Q: What is the target?

A: Pcc1, a protein annotated as a transcription factor, from the leotiomyceta fungi. The site spans a strand edge and a neighbouring helix.

Q: Here is the target sequence: MAIDASQSDFPCSLVIHVPLLDQRLASIAMRALQVDAELSPLVRREFALVSPGAVNGQTIEGDDGFQDIHKTVLRTQYHATTNRMLRVAVNGFIESLGVVLQVVGELDEDILHSGS

And here is the starting binder, a nanobody: EVQLVESGGGLVQPGGSLRLSCAASGFTFRKYGMSWVRQAPGKGLEWVATITNIFGIMYYVDSVKGRFTISRDNAKKSLYLQMNSLRAEDTAVYYCARGSGGSPLDFLGGDFDHRGQGTLVTVSS

Predicted structure:
């Protein structure tokens, strides 16, 4: 299934970690962002849920199902043909994330009260 | 009057770890995105990582993903970089840098208005 894993075609890349309050919110955010399907052919992206620090050489695959509640970070990997395309893609991601977080905040007012 | 003072550099073996710290003063730390940049011997500056001020969103250059973790403590006005699984190519002077206050994506253009004096990280067997 690795149709387009070539680094040479998409040399500009970065990774984004979005810390969220818990696994439920991270999952909601990921699913909402995955619906946004119109990617430029000049950009690739991948989403994952990870634990804080889990990507520091630690295995995620051999985990127990009991550890999913610690996957509170939404990780987004971008690869693009140019830095300009990378900037465009990341700007779009941030705008979409802002909408998602606003919706989540409206549905979970308790989060807002606890941040007083 | 803006001051950024890096520390925590040193000599470490490949595969080892270091934690860099940056003490900030002279500005309202929590209002700025903060970055680490590095300069290898004979090379230009390379952006490494950025953490935003509002949501704490973290950006990493691909070459350090899974190995480096940026963090900040606004109460202590401090920025950190945890570096694990270090490689020879990570050898560089690491600088703490403040964003210009414009776009959170200014790190892609190298647009930093202040940086510290740096701390040397040497990865060598």
């Amino acid at each position: 299934m690795a149709i387009d894993a070539s680094q040479s075609d998409f040399p500009c890349s970065l990774v984004i970690h979005v810390p969220l309050l818990d696994q439920r919110l991270a999952s909601i955010a990921m699913r909402a962002l995955q619906v946004d399907a119109e990617l430029s052919p000049l950009v690739r992206r991948e989403f994952a849920l990870v634990s804080p620090g889990a990507v520091n050489g630690q295995t995620i695959e051999g985990d127990d199902g009991f550890q999913d509640i610690h996957k509170t970070v939404l990780r987004t990997q971008y690869h693009a043909t140019t830095n300009r395309m990378l900037r465009v893609a990341v700007n779009g991601f941030i705008e979409s994330l802002g909408v998602v977080l606003q919706v989540v905040g409206e549905l979970d007012e308790d989060i807002l009260h606890s941040g007083s | 009057e803006v001051q950024l003072v890096e520390s925590g550099g040193g000599l470490v073996q490949p595969g080892g770890s270091l934690r860099l710290s940056c003490a900030a003063s002279g500005f309202t730390f929590r209002k700025y995105g903060m970055s680490w940049v590095r300069q290898a011997p004979g090379k230009g500056l390379e952006w490494v990582a950025t953490i935003t001020n509002i949501f704490g969103i973290m950006y990493y250059v691909d070459s350090v993903k899974g190995r480096f973790t940026i963090s900040r403590d606004n109460a202590k006005k401090s920025l950190y970089l945890q570096m694990n699984s270090l490689r020879a190519e990570d050898t560089a002077v690491y600088y703490c840098a403040r964003g210009s206050g414009g776009s959170p994506l200014d790190f892609l253009g190298g647009d930093f208005d202040h940086r510290g004096q740096g701390t040397l990280v040497t990865v060598s067997s």

How do they meet?

A: Numbering each chain sequentially, without an antibody scheme, binder Met58 and Tyr60 form backbone hydrogen bonds with target His17 and Val15, while the CDR3 loop reaches the helix. All structures and binding outcomes here are predictions, with no measurements behind them.

Q: Round one is p.Leu105Gly, in CDR3, where leucine rests against target Arg87, Val90 and Asn91. What is your verdict?

A: Very unfavourable; predicted binding falls sharply. No reliable pose emerges, perhaps because this design depends on leucine's helix contacts.

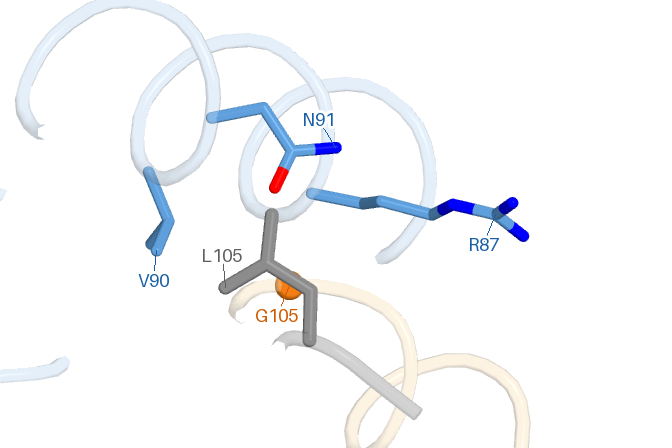
The p.Leu105Gly mutation beside target Arg87, Val90 and Asn91, with the old side chain gray, the new orange and target residues blue. The close-ups each come from a single predicted structure, whose polar contacts are dashed; the text goes by what most predictions agree on, which may be fewer bonds.

Q: In CDR2, Met58 lies against target His17 and Pro19. Which binds more tightly, p.Met58Phe or the baseline?

A: The baseline, by a wide predicted margin. The variant has no convincing placement; a rigid ring may fit this strand edge less well than flexible methionine.

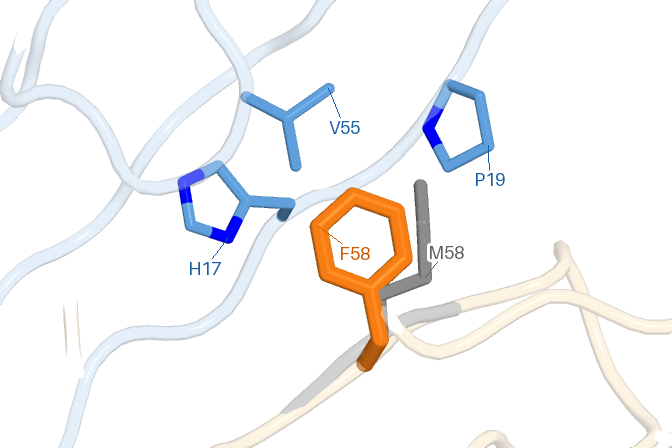
The p.Met58Phe mutation with target His17, Pro19 and Val55.

Q: Phe55, also in CDR2, touches target Leu101. If I introduce p.Phe55Met, does binding go down?

A: No, predicted binding rises greatly, and this becomes the baseline. Methionine touches the same Leu101, so the contacts alone don't explain the gain. Its flexibility may let it settle better against the helix.

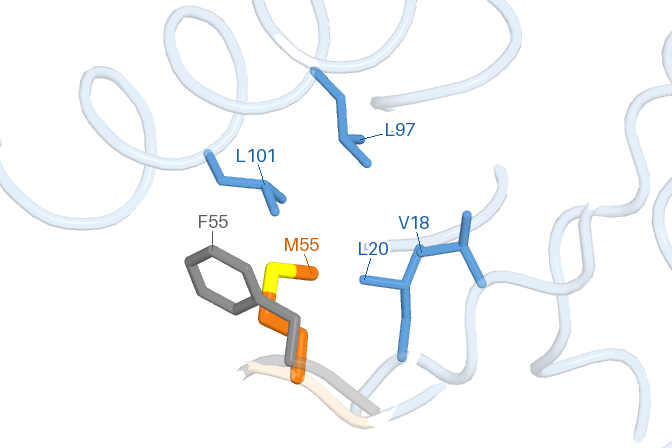
The p.Phe55Met mutation with target Val18, Leu20, Leu97 and Leu101.

Q: On this baseline, binder Leu105 touches target Val90 and Asn91. How do you judge p.Leu105Gly here?

A: Favourable; computed binding goes up, and Gly105 joins Met55 in the baseline. Its backbone hydrogen-bonds to target Asn91. Binder Pro104 gains contact with target Ile94, binder Tyr60 with target Val15, and binder Asp62 bonds to target Ser13. Glycine may let the loop reseat. Given round one, its effect evidently depends on the residue at binder position 55.

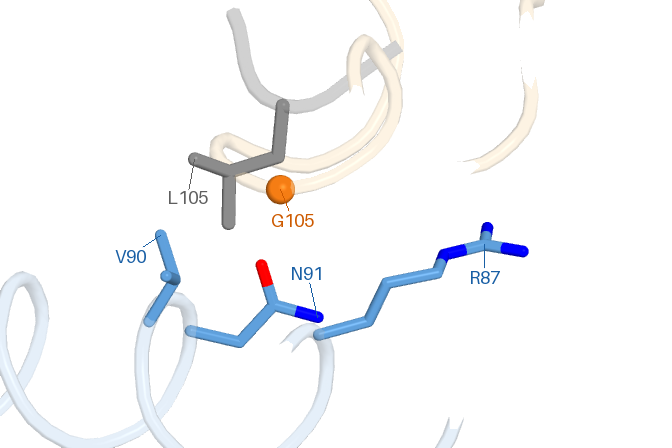
The p.Leu105Gly mutation with target Arg87, Val90 and Asn91.

Q: Ser103 in CDR3 only grazes target Asn91. Does p.Ser103Gly or the baseline bind more tightly?

A: The baseline is predicted to. Glycine still grazes Asn91, and binder Pro104 now touches that residue too. The contacts don't account for the loss; extra loop flexibility might.

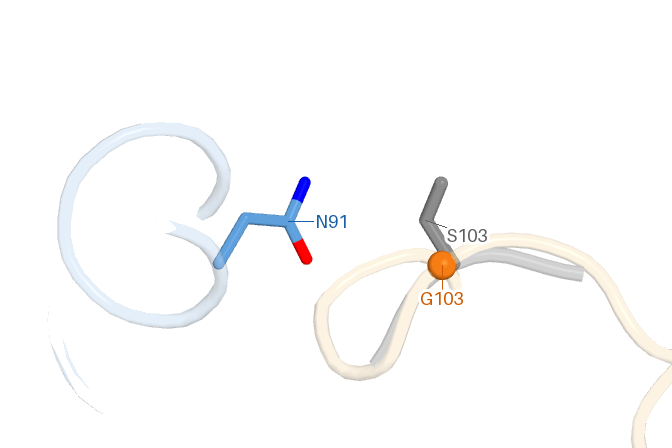
The p.Ser103Gly mutation with target Asn91.

Q: If I introduce p.Ser103Glu at that same lightly touching serine, does binding drop?

A: No, it holds about steady in the prediction, and serine stays. Glutamate leans on target Asn91 and hydrogen-bonds to it, but the cost of taking a charged group out of water may cancel the benefit.

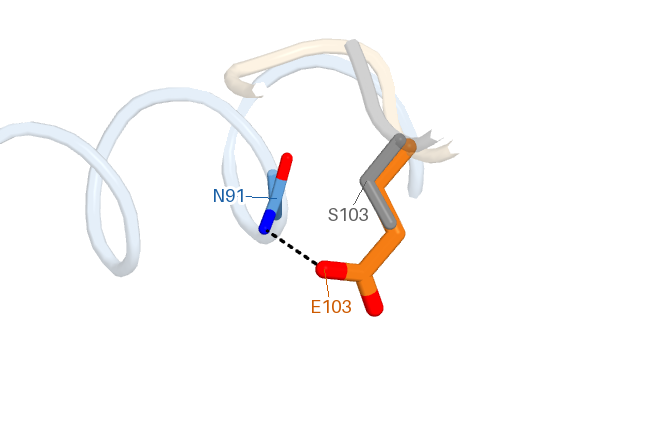
The p.Ser103Glu mutation with target Asn91.

Q: Asp106 in CDR3 just brushes target Arg87. What is your verdict on p.Asp106Glu?

A: Neutral; modelled binding is essentially flat, so aspartate stays. Glutamate makes no lasting target contact, suggesting that the faint touch matters little when the charge is kept.

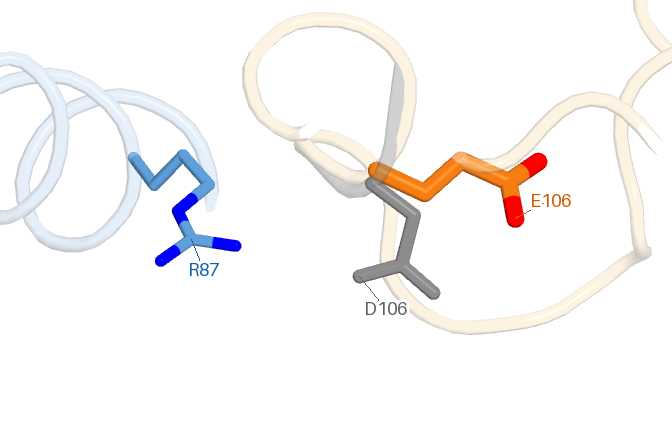
The p.Asp106Glu mutation with target Arg87.

Q: Pro104 in CDR3 sits against target Ile94. How does p.Pro104Ile compare with the baseline?

A: The baseline is expected to bind far more tightly. Isoleucine, though hydrophobic, keeps no stable contact with the target. Proline's ring probably shapes the loop as well as touching the helix.

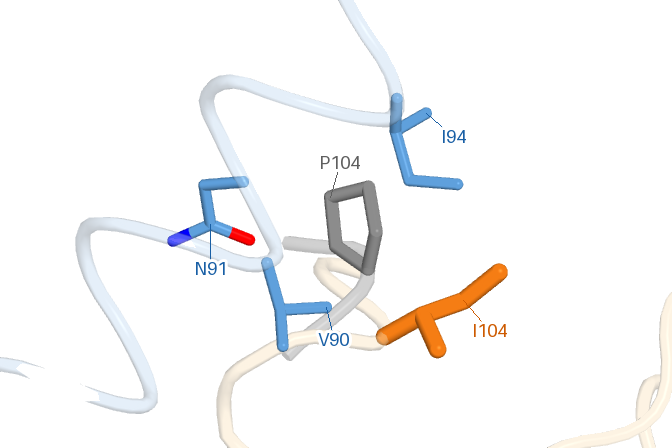
The p.Pro104Ile mutation with target Val90, Asn91 and Ile94.

Q: Binder Gly105 bonds to target Asn91 through its backbone. Does p.Gly105Tyr lower binding?

A: Yes, predicted binding drops. Tyrosine only skims target Val90, Asn91 and Ile94, and the backbone bond disappears, as does the bond from binder Asp62 to target Ser13. Its bulk may keep the loop from seating closely.

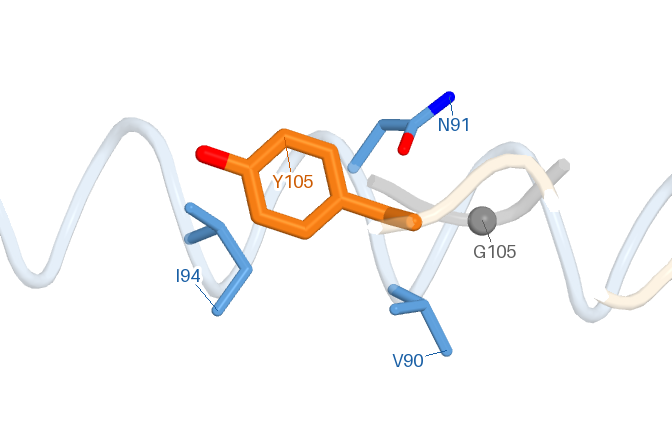
The p.Gly105Tyr mutation with target Val90, Asn91 and Ile94.

Q: Tyr59 in CDR2 contacts target Ile16 and Val90. How would you rate p.Tyr59Leu?

A: Neutral; computed binding is about level, and tyrosine stays. Leucine keeps both contacts, while binder Met55 reaches target Leu97 and binder Phe107 reaches target Val90. Hydrophobic contact seems to suffice here, without the ring or hydroxyl.

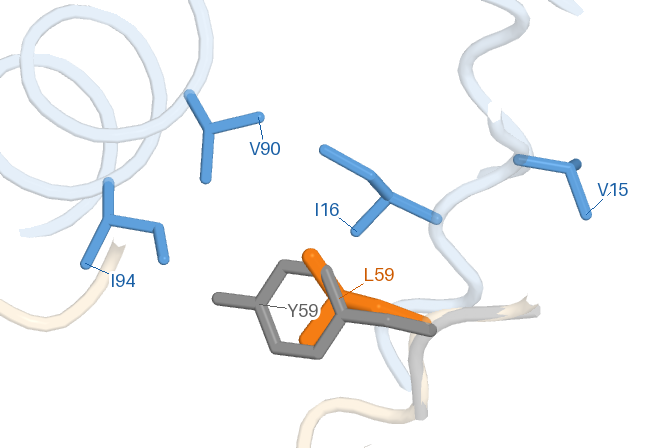
The p.Tyr59Leu mutation with target Val15, Ile16, Val90 and Ile94.

Q: Back to binder Ser103, at the fringe of target Asn91. Which binds more tightly, p.Ser103Lys or the baseline?

A: The predictions strongly favour the baseline, and give the variant no dependable pose. Since glutamate is tolerated, length alone is an unlikely cause; positive charge may be unwelcome near a helix carrying target Arg87.

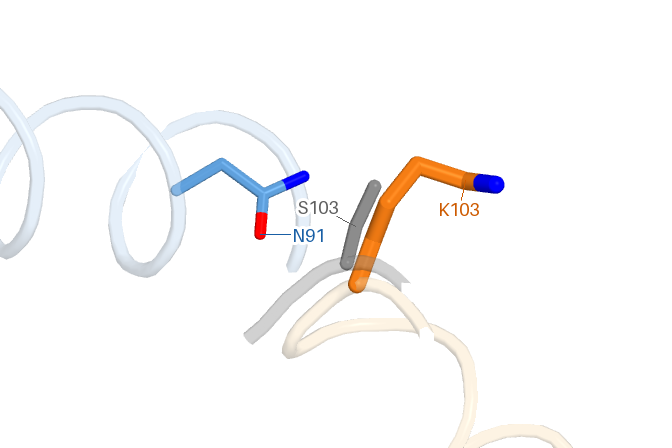
The p.Ser103Lys variant laid onto the baseline's pose, with target Asn91.

Q: Gly109 in CDR3 scarcely meets target Arg87. If I introduce p.Gly109Arg, does binding go down?

A: Yes, modelled binding falls steeply, with no trustworthy pose. Arginine might repel Arg87, crowd the loop or disfavour a backbone shape that glycine allows.

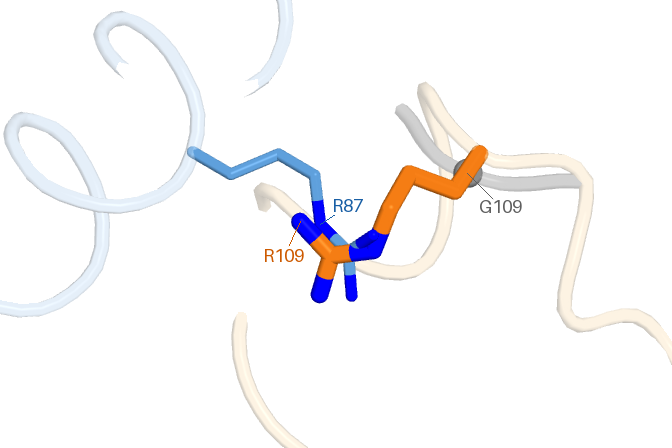
The p.Gly109Arg variant laid onto the baseline's pose, with target Arg87.

Q: What verdict would you give p.Gly105Asp, replacing the glycine whose backbone bonds to target Asn91?

A: Very unfavourable; predicted binding is much weaker. Aspartate forms a salt bridge with target Arg87 and a hydrogen bond with Asn91. However, binder Pro104 shifts from target Ile94 to Val90, binder Leu108 loses target Leu86, and binder Asp62 loses its bond to target Ser13. The disturbed fit apparently outweighs the new charge pair.

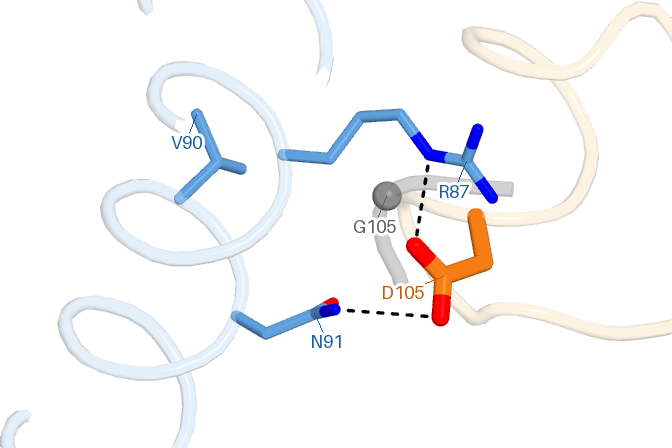
The p.Gly105Asp mutation with target Arg87, Val90 and Asn91.

Q: Binder Asp106 has that faint contact with target Arg87. Which is tighter, p.Asp106Phe or the baseline?

A: The baseline, by a large computed margin. The variant cannot be placed with confidence. Since glutamate is tolerated, this position may need negative charge, or simply a polar side chain.

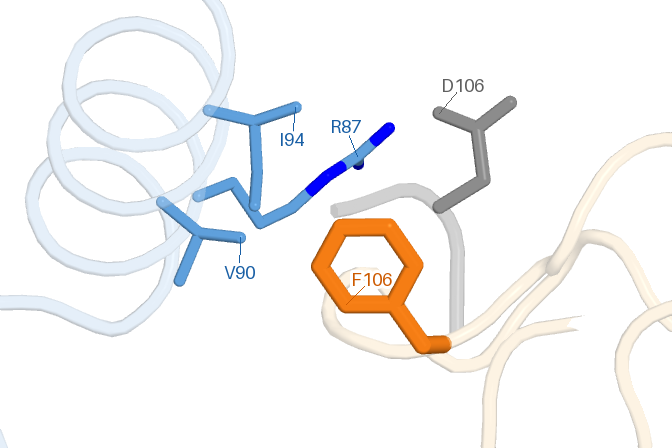
The p.Asp106Phe variant laid onto the baseline's pose, with target Arg87, Val90 and Ile94.

Q: Binder Tyr59 rests on target Ile16 and Val90. Does binding fall with p.Tyr59Val?

A: No, it is predicted to hold roughly steady, and the baseline stands. Valine touches target Leu14 and Ile16, while binder Met55 gains target Leu97 and binder Phe107 gains target Val90. Those contacts may compensate for the smaller side chain.

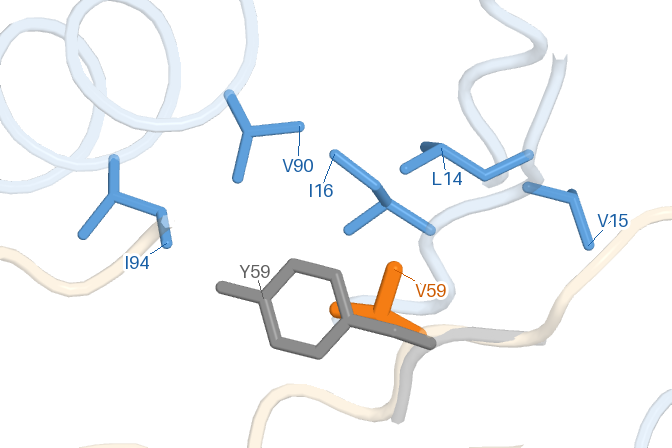
The p.Tyr59Val mutation with target Leu14, Val15, Ile16, Val90 and Ile94.

Q: Which design comes out best overall?

A: The one carrying p.Phe55Met + p.Leu105Gly, predicted to bind far better than the start, with a confidently modelled interface. Its sequence is: EVQLVESGGGLVQPGGSLRLSCAASGFTFRKYGMSWVRQAPGKGLEWVATITNIMGIMYYVDSVKGRFTISRDNAKKSLYLQMNSLRAEDTAVYYCARGSGGSPGDFLGGDFDHRGQGTLVTVSS

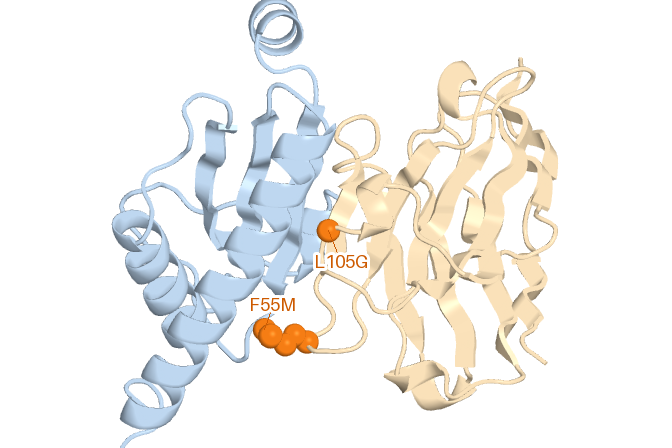
The final complex, target pale blue and binder pale orange, with p.Phe55Met + p.Leu105Gly as orange spheres.

Q: So what does this target want from a binder?

A: The predictions favour backbone pairing along the target strand through binder Met58 and Tyr60, supported by hydrogen bonds from binder Asp62 to target Ser13 and Gln77, and from binder Lys65 to Gln77. Hydrophobic contacts adjoin these: binder Trp47, Phe107 and Leu108 gather on target Leu14, and binder Ile57 meets target Val18.

On the binder, they favour methionine over phenylalanine at 55 and 58, and accept tyrosine, leucine or valine at 59. With Met55 present, they favour a compact Pro104 and Gly105 against target Ile94 and Asn91, flanked by serine or glutamate at 103 and an acidic residue at 106.

They disfavour glycine or lysine at 103, isoleucine at 104, tyrosine or aspartate at 105, phenylalanine at 106 and arginine at 109. Along this helix, preserving the loop's fit appears to matter more than adding a polar bond.